User: The target is an NADP-dependent oxidoreductase domain-containing protein from Eubacteriales, possibly just one domain, and the binder is an antibody Fv.

Target: MTYLGENIPKLGFGLMRLPQNNGEIDIEQVKEMVDRFMAAGFTYFDTAFGYNEGKSEIAARQALVERYPRESYQLATKLPAWEANSAAEARAMFQTSLERTGAGYFDFYLLQL

Starting design: VH: QVQLVQSGAEVKKPGSSVKVSCKASGGSIRHHPVSWVRQAPGQGLEWMGWILPIFESTNYAQKFQGRVIITADESSNTAYMELNSLKSEDTAVYYCAKEEAILLEPGMWKINRYLDIWGQGTMVTVSS VL: DIVLTQTPLSLPVSLGDQASISCRSSQSFLHSNGNKNLHWYLQKPGQSPKLLIYKVSNRASGVPDRFSGSGSGTDFTLKISRVEAEDLGVYFCSQLDRNGHFTFGAGTKLELK

Predicted starting complex, target first:
């Protein structure tokens, strides 16, 4: 498998569907999943502005960004371009994703149409 | 090939501000972070901050937080760095430098975090 | 914060010599992939810095094969197999810190004896 333009095989961790407990994301289980994924030598994490009404990006903060050095992983986000009516709204969505994740920057971003 | 051309040297008094421009040619800066790095005479390199122009997203080194403003104008393909409340210690050559960004798939951008293209530098001298 | 310590700070050579420059990171990088994110820049006299080596061992475009980079963990090395006059200048290593900010070593000046 080729990792996104780097010729290094990788499996991605998608944050669209996360384990829940009583309708809330089970953050302790997510932490365990992140730890197992990283221990297996994988580093790519995939989230989006809209996943779980923003809770996926917050879970990424809690389970990954606060617990691992920033250069040890790659983080992607996706912006729903169809929901932004202006450049200013797109900038605000990107800023929100940065704040939710605490990531400082994204290694990848996708502008969804 | 992308080139970065900076504005000319400046001589400033303490307490004033300076605004250095960095114009790109041969490619758009829209998806490419532009960093600012300075070098005091005889000293090493000191990163100041960057902007990702498409989102006007900035990040500043703690030392410069509150004094530096980094902006970009996509229509003129130019980034700017403004440093306020100048002191004699701010006498340095100021460089802009572009990070590599790669379009992997339609709409998907990868940011490579290294400075692949540098401007020629702008000498800013702060003296009374 | 990450501190990059370069040794030596000054390296006098004769043309044709082999040269070796060390960069040590103050923090162990990550057990999975932390050692991939060290870069080298060369600043020739009177010029701006230029990218020389990226991600430990990859030569930037136009960089001669007499330059090689290696290392892992906290210890990285730049080697020049036969120094030429155009190789003289200051060599800087660089990494991102935990907040995604660039950090530079103090530089190693390669100069004639």
């Amino acid at each position: 498998m080729t990792y996104l333009g780097e010729n290094i095989p990788k499996l991605g961790f998608g944050l669209m569907r996360l384990p829940q407990n009583n309708g809330e994301i089970d953050i302790e289980q997510v932490k365990e999943m992140v730890d197992r994924f990283m221990a297996a030598g994988f580093t790519y994490f995939d989230t989006a502005f809209g996943y779980n009404e923003g809770k996926s990006e917050i879970a990424a903060r809690q389970a990954l960004v606060e617990r691992y050095p920033r250069e040890s992983y790659q983080l992607a986000t996706k912006l729903p371009a169809w929901e932004a009516n202006s450049a200013a709204e797109a900038r605000a969505m990107f800023q929100t994703s940065l704040e939710r994740t605490g990531a400082g920057y994204f290694d990848f971003y996708l502008l969804q149409l | 090939q992308v080139q970065l051309v900076q504005s000319g040297a400046e001589v400033k008094k303490p307490g004033s501000s300076v605004k250095v421009s960095c114009k790109a040619s041969g490619g758009s800066i829209r998806h490419h972070p532009v960093s600012w790095v300075r070098q005091a005479p005889g000293q090493g390199l000191e990163w100041m901050g960057w902007i990702l122009p498409i989102f006007e997203s900035t990040n500043y080194a703690q030392k410069f937080q509150g004094r530096v403003i980094i902006t970009a104008d996509e229509s003129s393909n130019t980034a700017y760095m403004e440093l306020n409340s100048l002191k004699s210690e701010d006498t340095a050559v100021y460089y802009c430098a572009k990070e590599e960004a790669i379009l992997l798939e339609p709409g998907m951008w990868k940011i490579n975090r290294y400075l692949d293209i540098w401007g020629q530098g702008t000498m800013v001298t702060v003296s009374s | 914060d990450i501190v990059l310590t370069q040794t030596p700070l000054s390296l006098p050579v004769s043309l044709g010599d082999q040269a070796s420059i060390s960069c040590r990171s103050s923090q162990s990088f990550l057990h999975s992939n932390g050692n991939k994110n060290l870069h080298w820049y060369l600043q020739k006299p009177g010029q701006s810095p230029k990218l020389l080596i990226y991600k430990v061992s990859n030569r930037a475009s136009g960089v001669p094969d007499r330059f090689s980079g290696s290392g892992s963990g906290t210890d990285f090395t730049l080697k020049i197999s036969r120094v030429e006059a155009e190789d003289l200048g200051v060599y800087f290593c660089s990494q991102l810190d935990r907040n995604g900010h660039f950090t530079f070593g103090a530089g190693t000046k390669l100069e004639l004896k």

How does it sit?

Reply: All structures and outcomes here are model predictions, not measurements. Binder residues are marked HC (heavy chain) or LC (light chain) and numbered sequentially along each; unmarked residues are the target's.

HC CDR3 pairs backbone to backbone with D107, Y109 and L111, along a target strand. HC F55 in CDR2 rests against L79, R91, F94, Y109 and L111. HC K110 and LC K55 form salt bridges with E6.

User: One variant has HC I to L at position 54, P to L at 106 and G to Q at 107. HC I54 grazes R91, Y109 and L111, HC P106 brushes L110, and HC G107 pairs with L111. True or false: it outperforms the starting design.

Reply: False, it is predicted to underperform badly. With no reliable pose, contacts cannot explain why, though replacing proline and glycine may reshape CDR3.

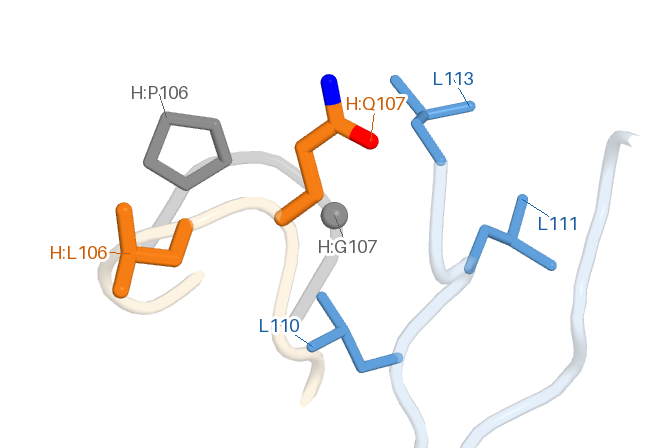
HC G to Q at 107 and P to L at 106 near L110, L111 and L113, with old side chains gray, new ones orange and target residues blue. These views use one predicted model apiece and draw its polar contacts as dashes; the discussion ignores those that don't recur across predictions.

User: Your verdict on HC A to V at position 101 with LC N to Y at 99: help, hindrance or neither? Both are CDR3 residues without steady contacts.

Reply: A predicted help, so this becomes the parent sequence. HC V101 makes no steady contact, LC Y99 skims G104 and Y105, and HC K110 gains G5, while HC W50 loses Y105. The contacts offer no clear explanation.

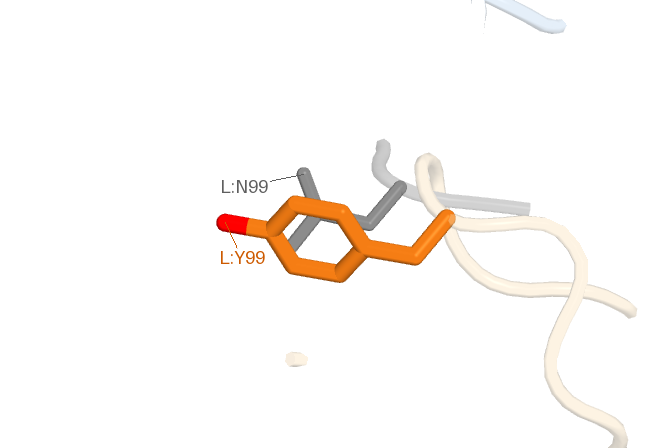
LC N to Y at 99, with no target residue close enough to draw.

User: Describe binding with HC R to N at position 30 and LC F to Y at 29, both in CDR1. HC R30 grazes W82; LC F29 lies against E71.

Reply: It is predicted to bind more weakly than the parent sequence. LC Y29 keeps E71 and adds P69, but the shorter HC N30 loses W82. That small loss hardly settles the cause.

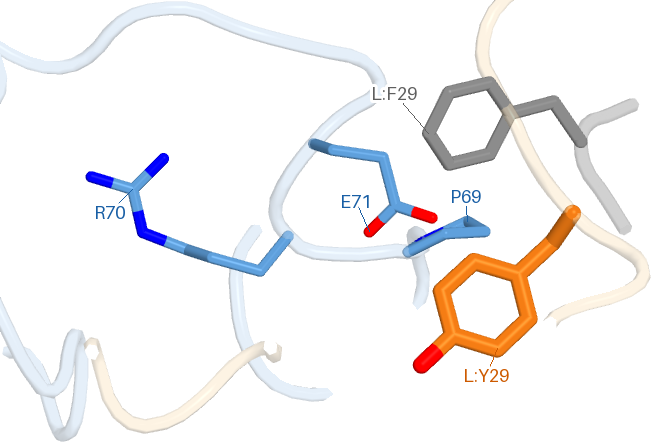
LC F to Y at 29 beside P69, R70 and E71.

User: Predict the effect of three HC CDR3 mutations: E to Q at position 99, W to F at 109 and L to I at 115. Only HC W109 has steady contacts, pairing with Y109 and leaning on Y109 and L111.

Reply: Complex formation is predicted to be favoured, and all three carry forward. HC F109 keeps the pairing and Y109 contact; the other two remain without steady contacts. HC R113 gains hydrogen bonds to Y105 and the Y73 backbone, despite nearing the positive R70. The loop may settle better, though no mutation can be singled out.

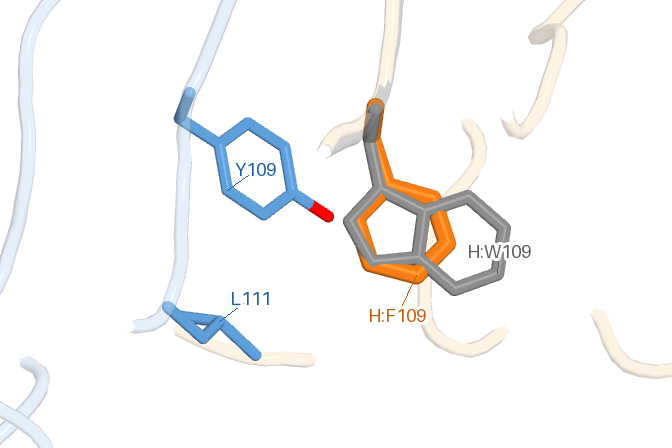
HC W to F at 109 with Y109 and L111.

User: Suppose HC takes I to M at position 111 and R to M at 113. HC I111 pairs with D107 and touches Y109; HC R113 has those hydrogen bonds and a D107 salt bridge. What happens?

Reply: Binding is predicted to weaken. HC M111 preserves its contacts, but HC M113 merely rests on Y105. Methionine cannot replace arginine's charge and hydrogen bonds, which is the likely cost.

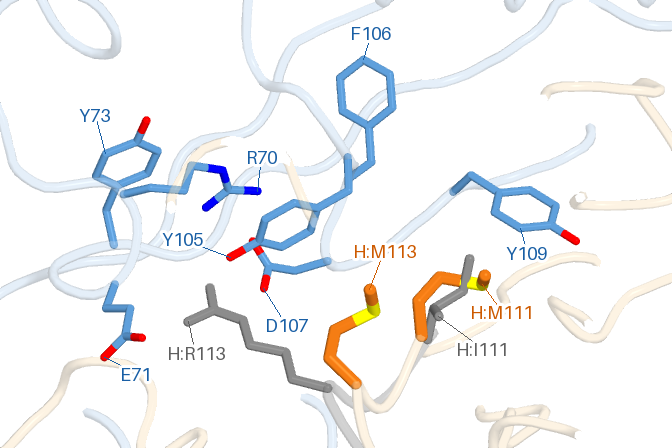
HC R to M at 113 and I to M at 111 near Y73, Y105, D107 and Y109.

User: Take HC L to H at position 52, N to G at 59 and G to P at 107. HC L52 touches F94, HC N59 grazes G104, and HC G107 pairs with L111. True or false: this beats the parent sequence.

Reply: False, it is predicted to fall far behind. HC H52 trades F94 for Y109, HC G59 has no steady contact, and HC P107 loses the pairing. Proline lacks a backbone NH and may distort the loop.

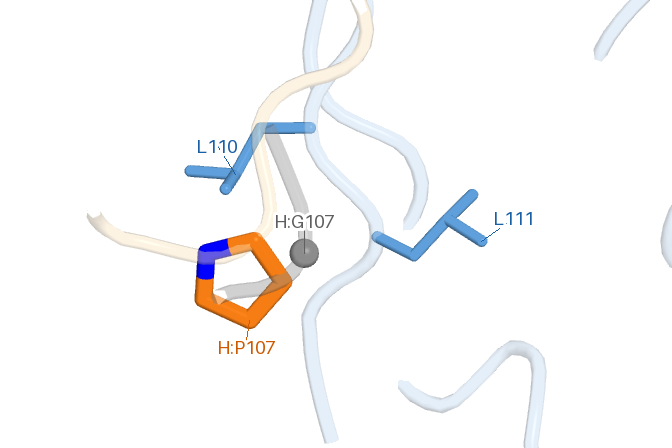
HC G to P at 107 beside L110 and L111.

User: Help, hindrance or neither: LC N to S at position 33? This CDR1 asparagine hydrogen-bonds to the M38 backbone and touches G41 and T43.

Reply: Neither, by the predictions, so the parent sequence stays. Serine only brushes G41, T43 and S72, suggesting the lost hydrogen bond is dispensable.

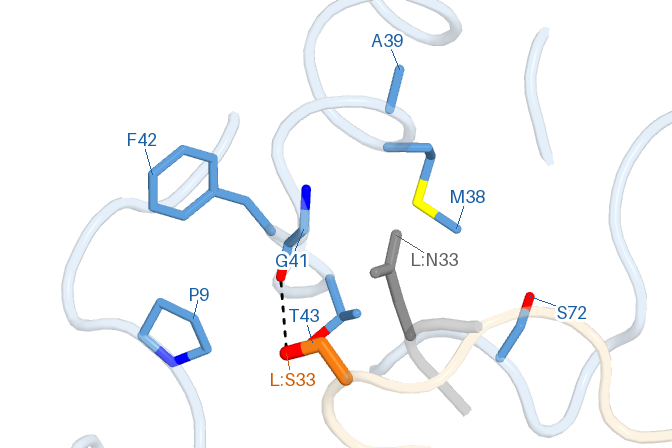
LC N to S at 33 near M38, G41, T43 and S72.

User: Describe binding with HC H to E at position 31, HC G to A at 107 and LC Y to A at 99. The old residues respectively hydrogen-bond to Y109, pair with L111 and skim G104.

Reply: It is predicted to bind far more weakly. HC E31 loses its hydrogen bond, a plausible cost, while LC A99 still skims G104. HC A107 keeps the pairing and packs against L111, so any need for glycine must go beyond that bond.

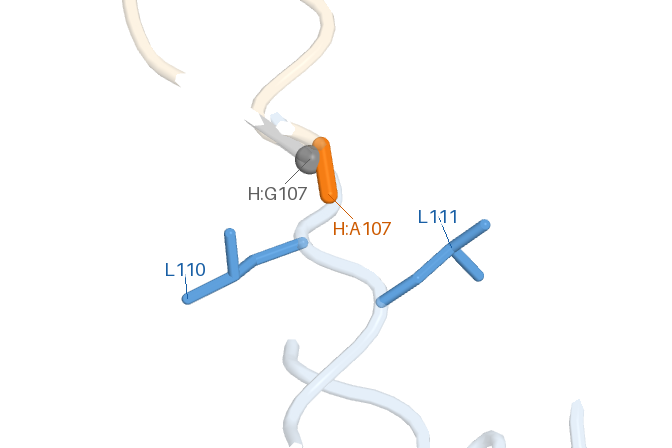
HC G to A at 107 next to L110 and L111.

User: Predict the outcome of LC N to V at position 35, L to M at 96 and G to Y at 100. LC N35 in CDR1 hydrogen-bonds to Q74 and the E71 backbone. In CDR3, LC L96 touches Y105 and LC G100 grazes G104 and Y105.

Reply: Complex formation is predicted to be strongly disfavoured, with no dependable pose. Valine's side chain cannot hydrogen-bond and tyrosine may crowd the loop, but both explanations are guesses.

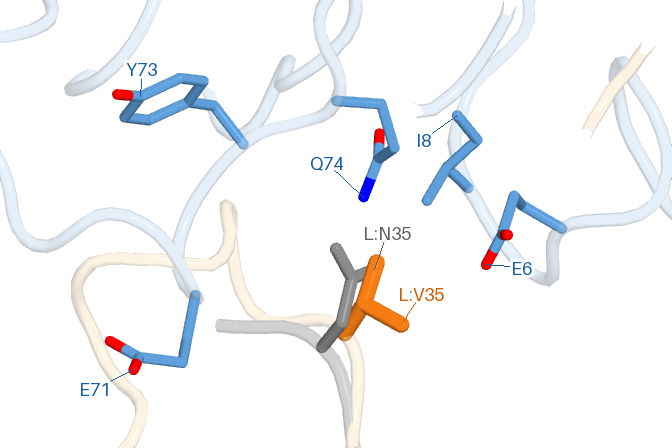
LC N to V at 35, overlaid on the parent's pose near E71 and Q74.

User: Suppose HC takes F to I at position 55, S to F at 57 and L to W at 104. HC F55 nestles in its largely hydrophobic patch, HC S57 touches F94, and HC L104 meets L4 and F108.

Reply: Predicted binding drops sharply. HC I55 loses L79 and Y109. HC F57 adds R91, Q95 and L98, and HC W104 adds G5, but the HC G107 pairing disappears. The added bulk may push CDR3 off the strand.

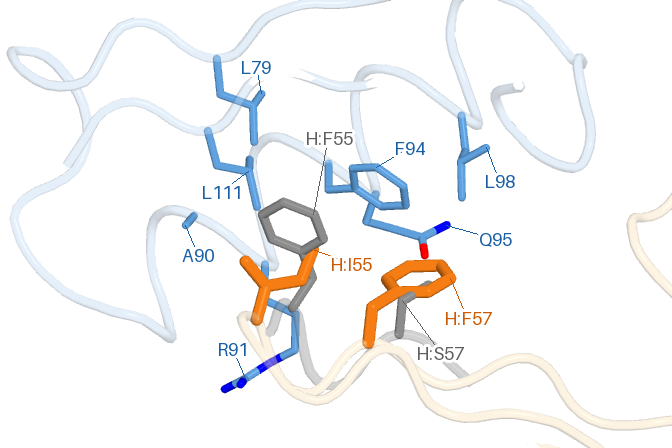
HC F to I at 55 and S to F at 57 near L79, R91, F94 and L111.

User: LC N37 in CDR1 only brushes E71. True or false: N to Y at position 37 outperforms the parent sequence.

Reply: True, as modelled, and it becomes the parent sequence. Tyrosine lies against E71 and hydrogen-bonds to E6 and Q74, while HC R113 gains a bond to the R70 backbone. The longer side chain probably reaches polar partners that asparagine cannot.

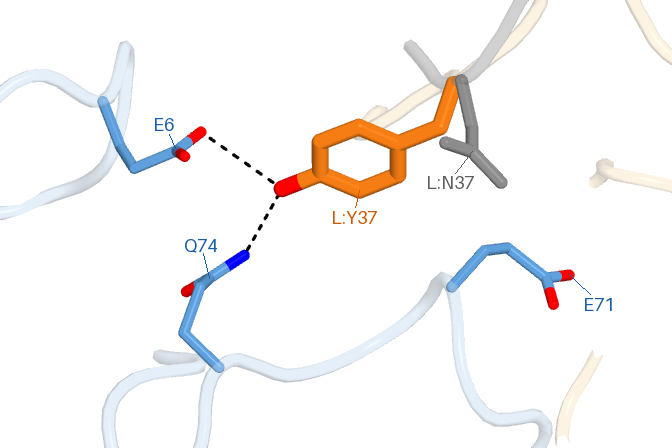
LC N to Y at 37 with E6, E71 and Q74.

User: Your verdict on HC L to F at position 104 with LC N to R at 33? HC L104 touches L4 and F108; LC N33 now touches T43.

Reply: A large predicted hindrance. The new residues add G5 and G41 respectively, but HC I54 and HC F55 lose W82, and HC R113 loses its R70 bond. As with tryptophan, extra bulk at HC 104 may shift the binder, though neither ring is tested alone.

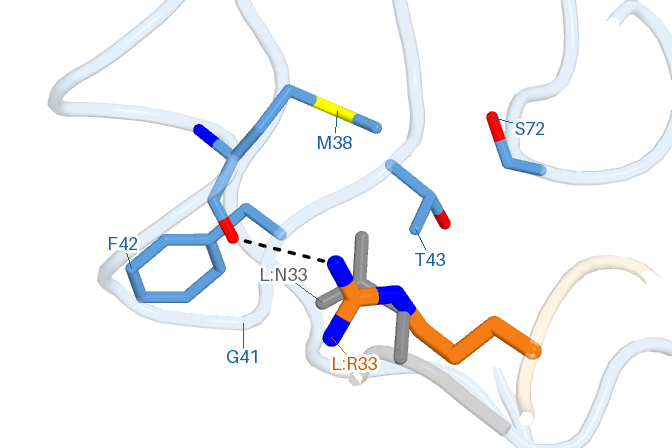
LC N to R at 33 near G41, T43 and S72.

User: Describe binding with HC S to K at position 57 and F to M at 109. HC S57 touches F94; HC F109 pairs with Y109 and rests on Y109 and L111.

Reply: Predicted binding is far weaker, and no trustworthy pose emerges. HC 109 may need an aromatic ring, or HC 57 may have room only for something small.

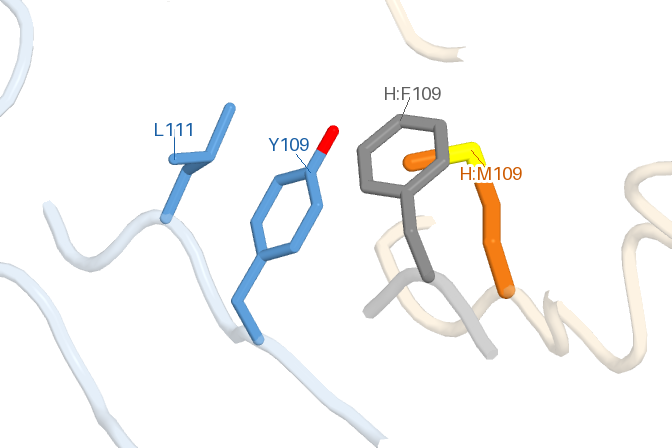
HC F to M at 109, overlaid on the parent's pose beside Y109 and L111.

User: Predict the effect of HC K to D at position 110, HC I to D at 111 and LC G to Q at 100. HC K110 salt-bridges E6 and touches L4, G5 and F108. HC I111 meets D107 and Y109; LC G100 skims G104 and Y105.

Reply: Complex formation is predicted to be heavily disfavoured, leaving no credible pose. The aspartates would plausibly repel E6 and D107.

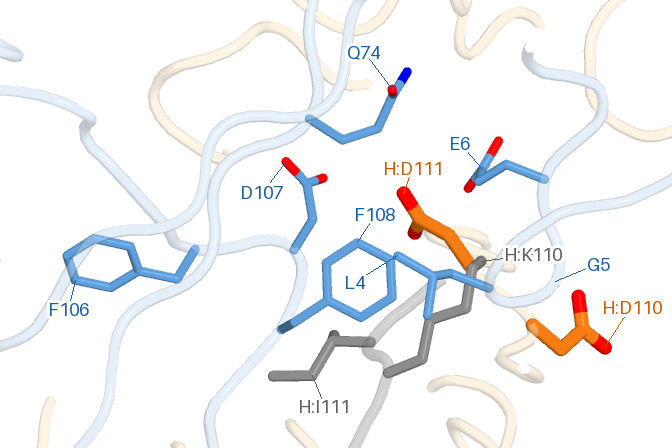
HC K to D at 110 and I to D at 111, overlaid on the parent's pose near E6, D107 and F108.

User: Suppose we introduce HC H to Y at position 31 and LC Y to F at 37. HC H31 hydrogen-bonds to Y109, and LC Y37 to E6 and Q74.

Reply: Binding is expected to weaken greatly. HC Y31 bonds to Y109 through backbone, while LC F37 only grazes E71 and Q74, and HC R113 loses its R70 and Y105 hydrogen bonds. The missing hydroxyl is a likely cause, though HC Y31 may contribute.

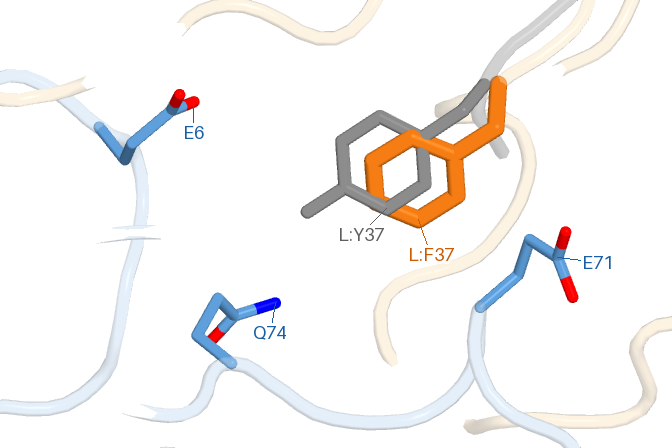
LC Y to F at 37 near E6, E71 and Q74.

User: Which design is best overall?

Reply: The one with HC Q99, V101, F109 and I115 plus LC Y37 and Y99. It is predicted to far outperform the start, with a confidently modelled interface.

Final design: VH: QVQLVQSGAEVKKPGSSVKVSCKASGGSIRHHPVSWVRQAPGQGLEWMGWILPIFESTNYAQKFQGRVIITADESSNTAYMELNSLKSEDTAVYYCAKQEVILLEPGMFKINRYIDIWGQGTMVTVSS VL: DIVLTQTPLSLPVSLGDQASISCRSSQSFLHSNGNKYLHWYLQKPGQSPKLLIYKVSNRASGVPDRFSGSGSGTDFTLKISRVEAEDLGVYFCSQLDRYGHFTFGAGTKLELK

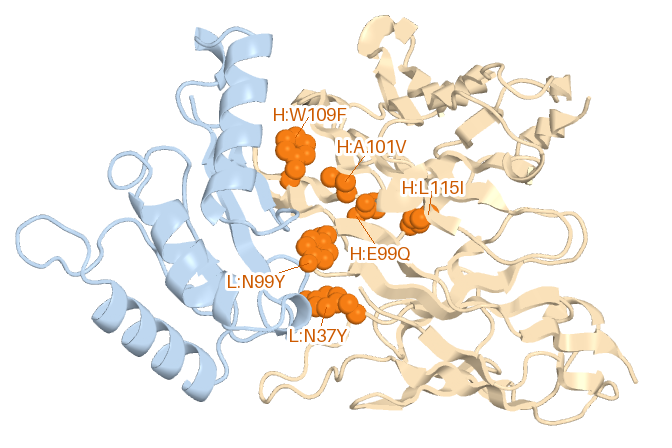
The final complex, with the target pale blue, the binder pale orange and changed side chains as orange spheres.

User: What does this target want from a binder?

Reply: The predictions favour HC CDR3 paired along D107 to L111, with glycine at HC 107, an aromatic at HC 109 and a hydrophobic residue at HC 111. They favour positive charges at HC 110 and 113, facing E6 and D107, and HC F55 on the patch around F94. HC H31 supplies a hydrogen bond to Y109, and tyrosine at LC 37, the one gain isolated to a single mutation, reaches E6 and Q74.

They argue against acids at HC 110 and 111, bulk at HC 57 and 104, and replacing HC G107 or LC G100, although each warning comes from combined mutations.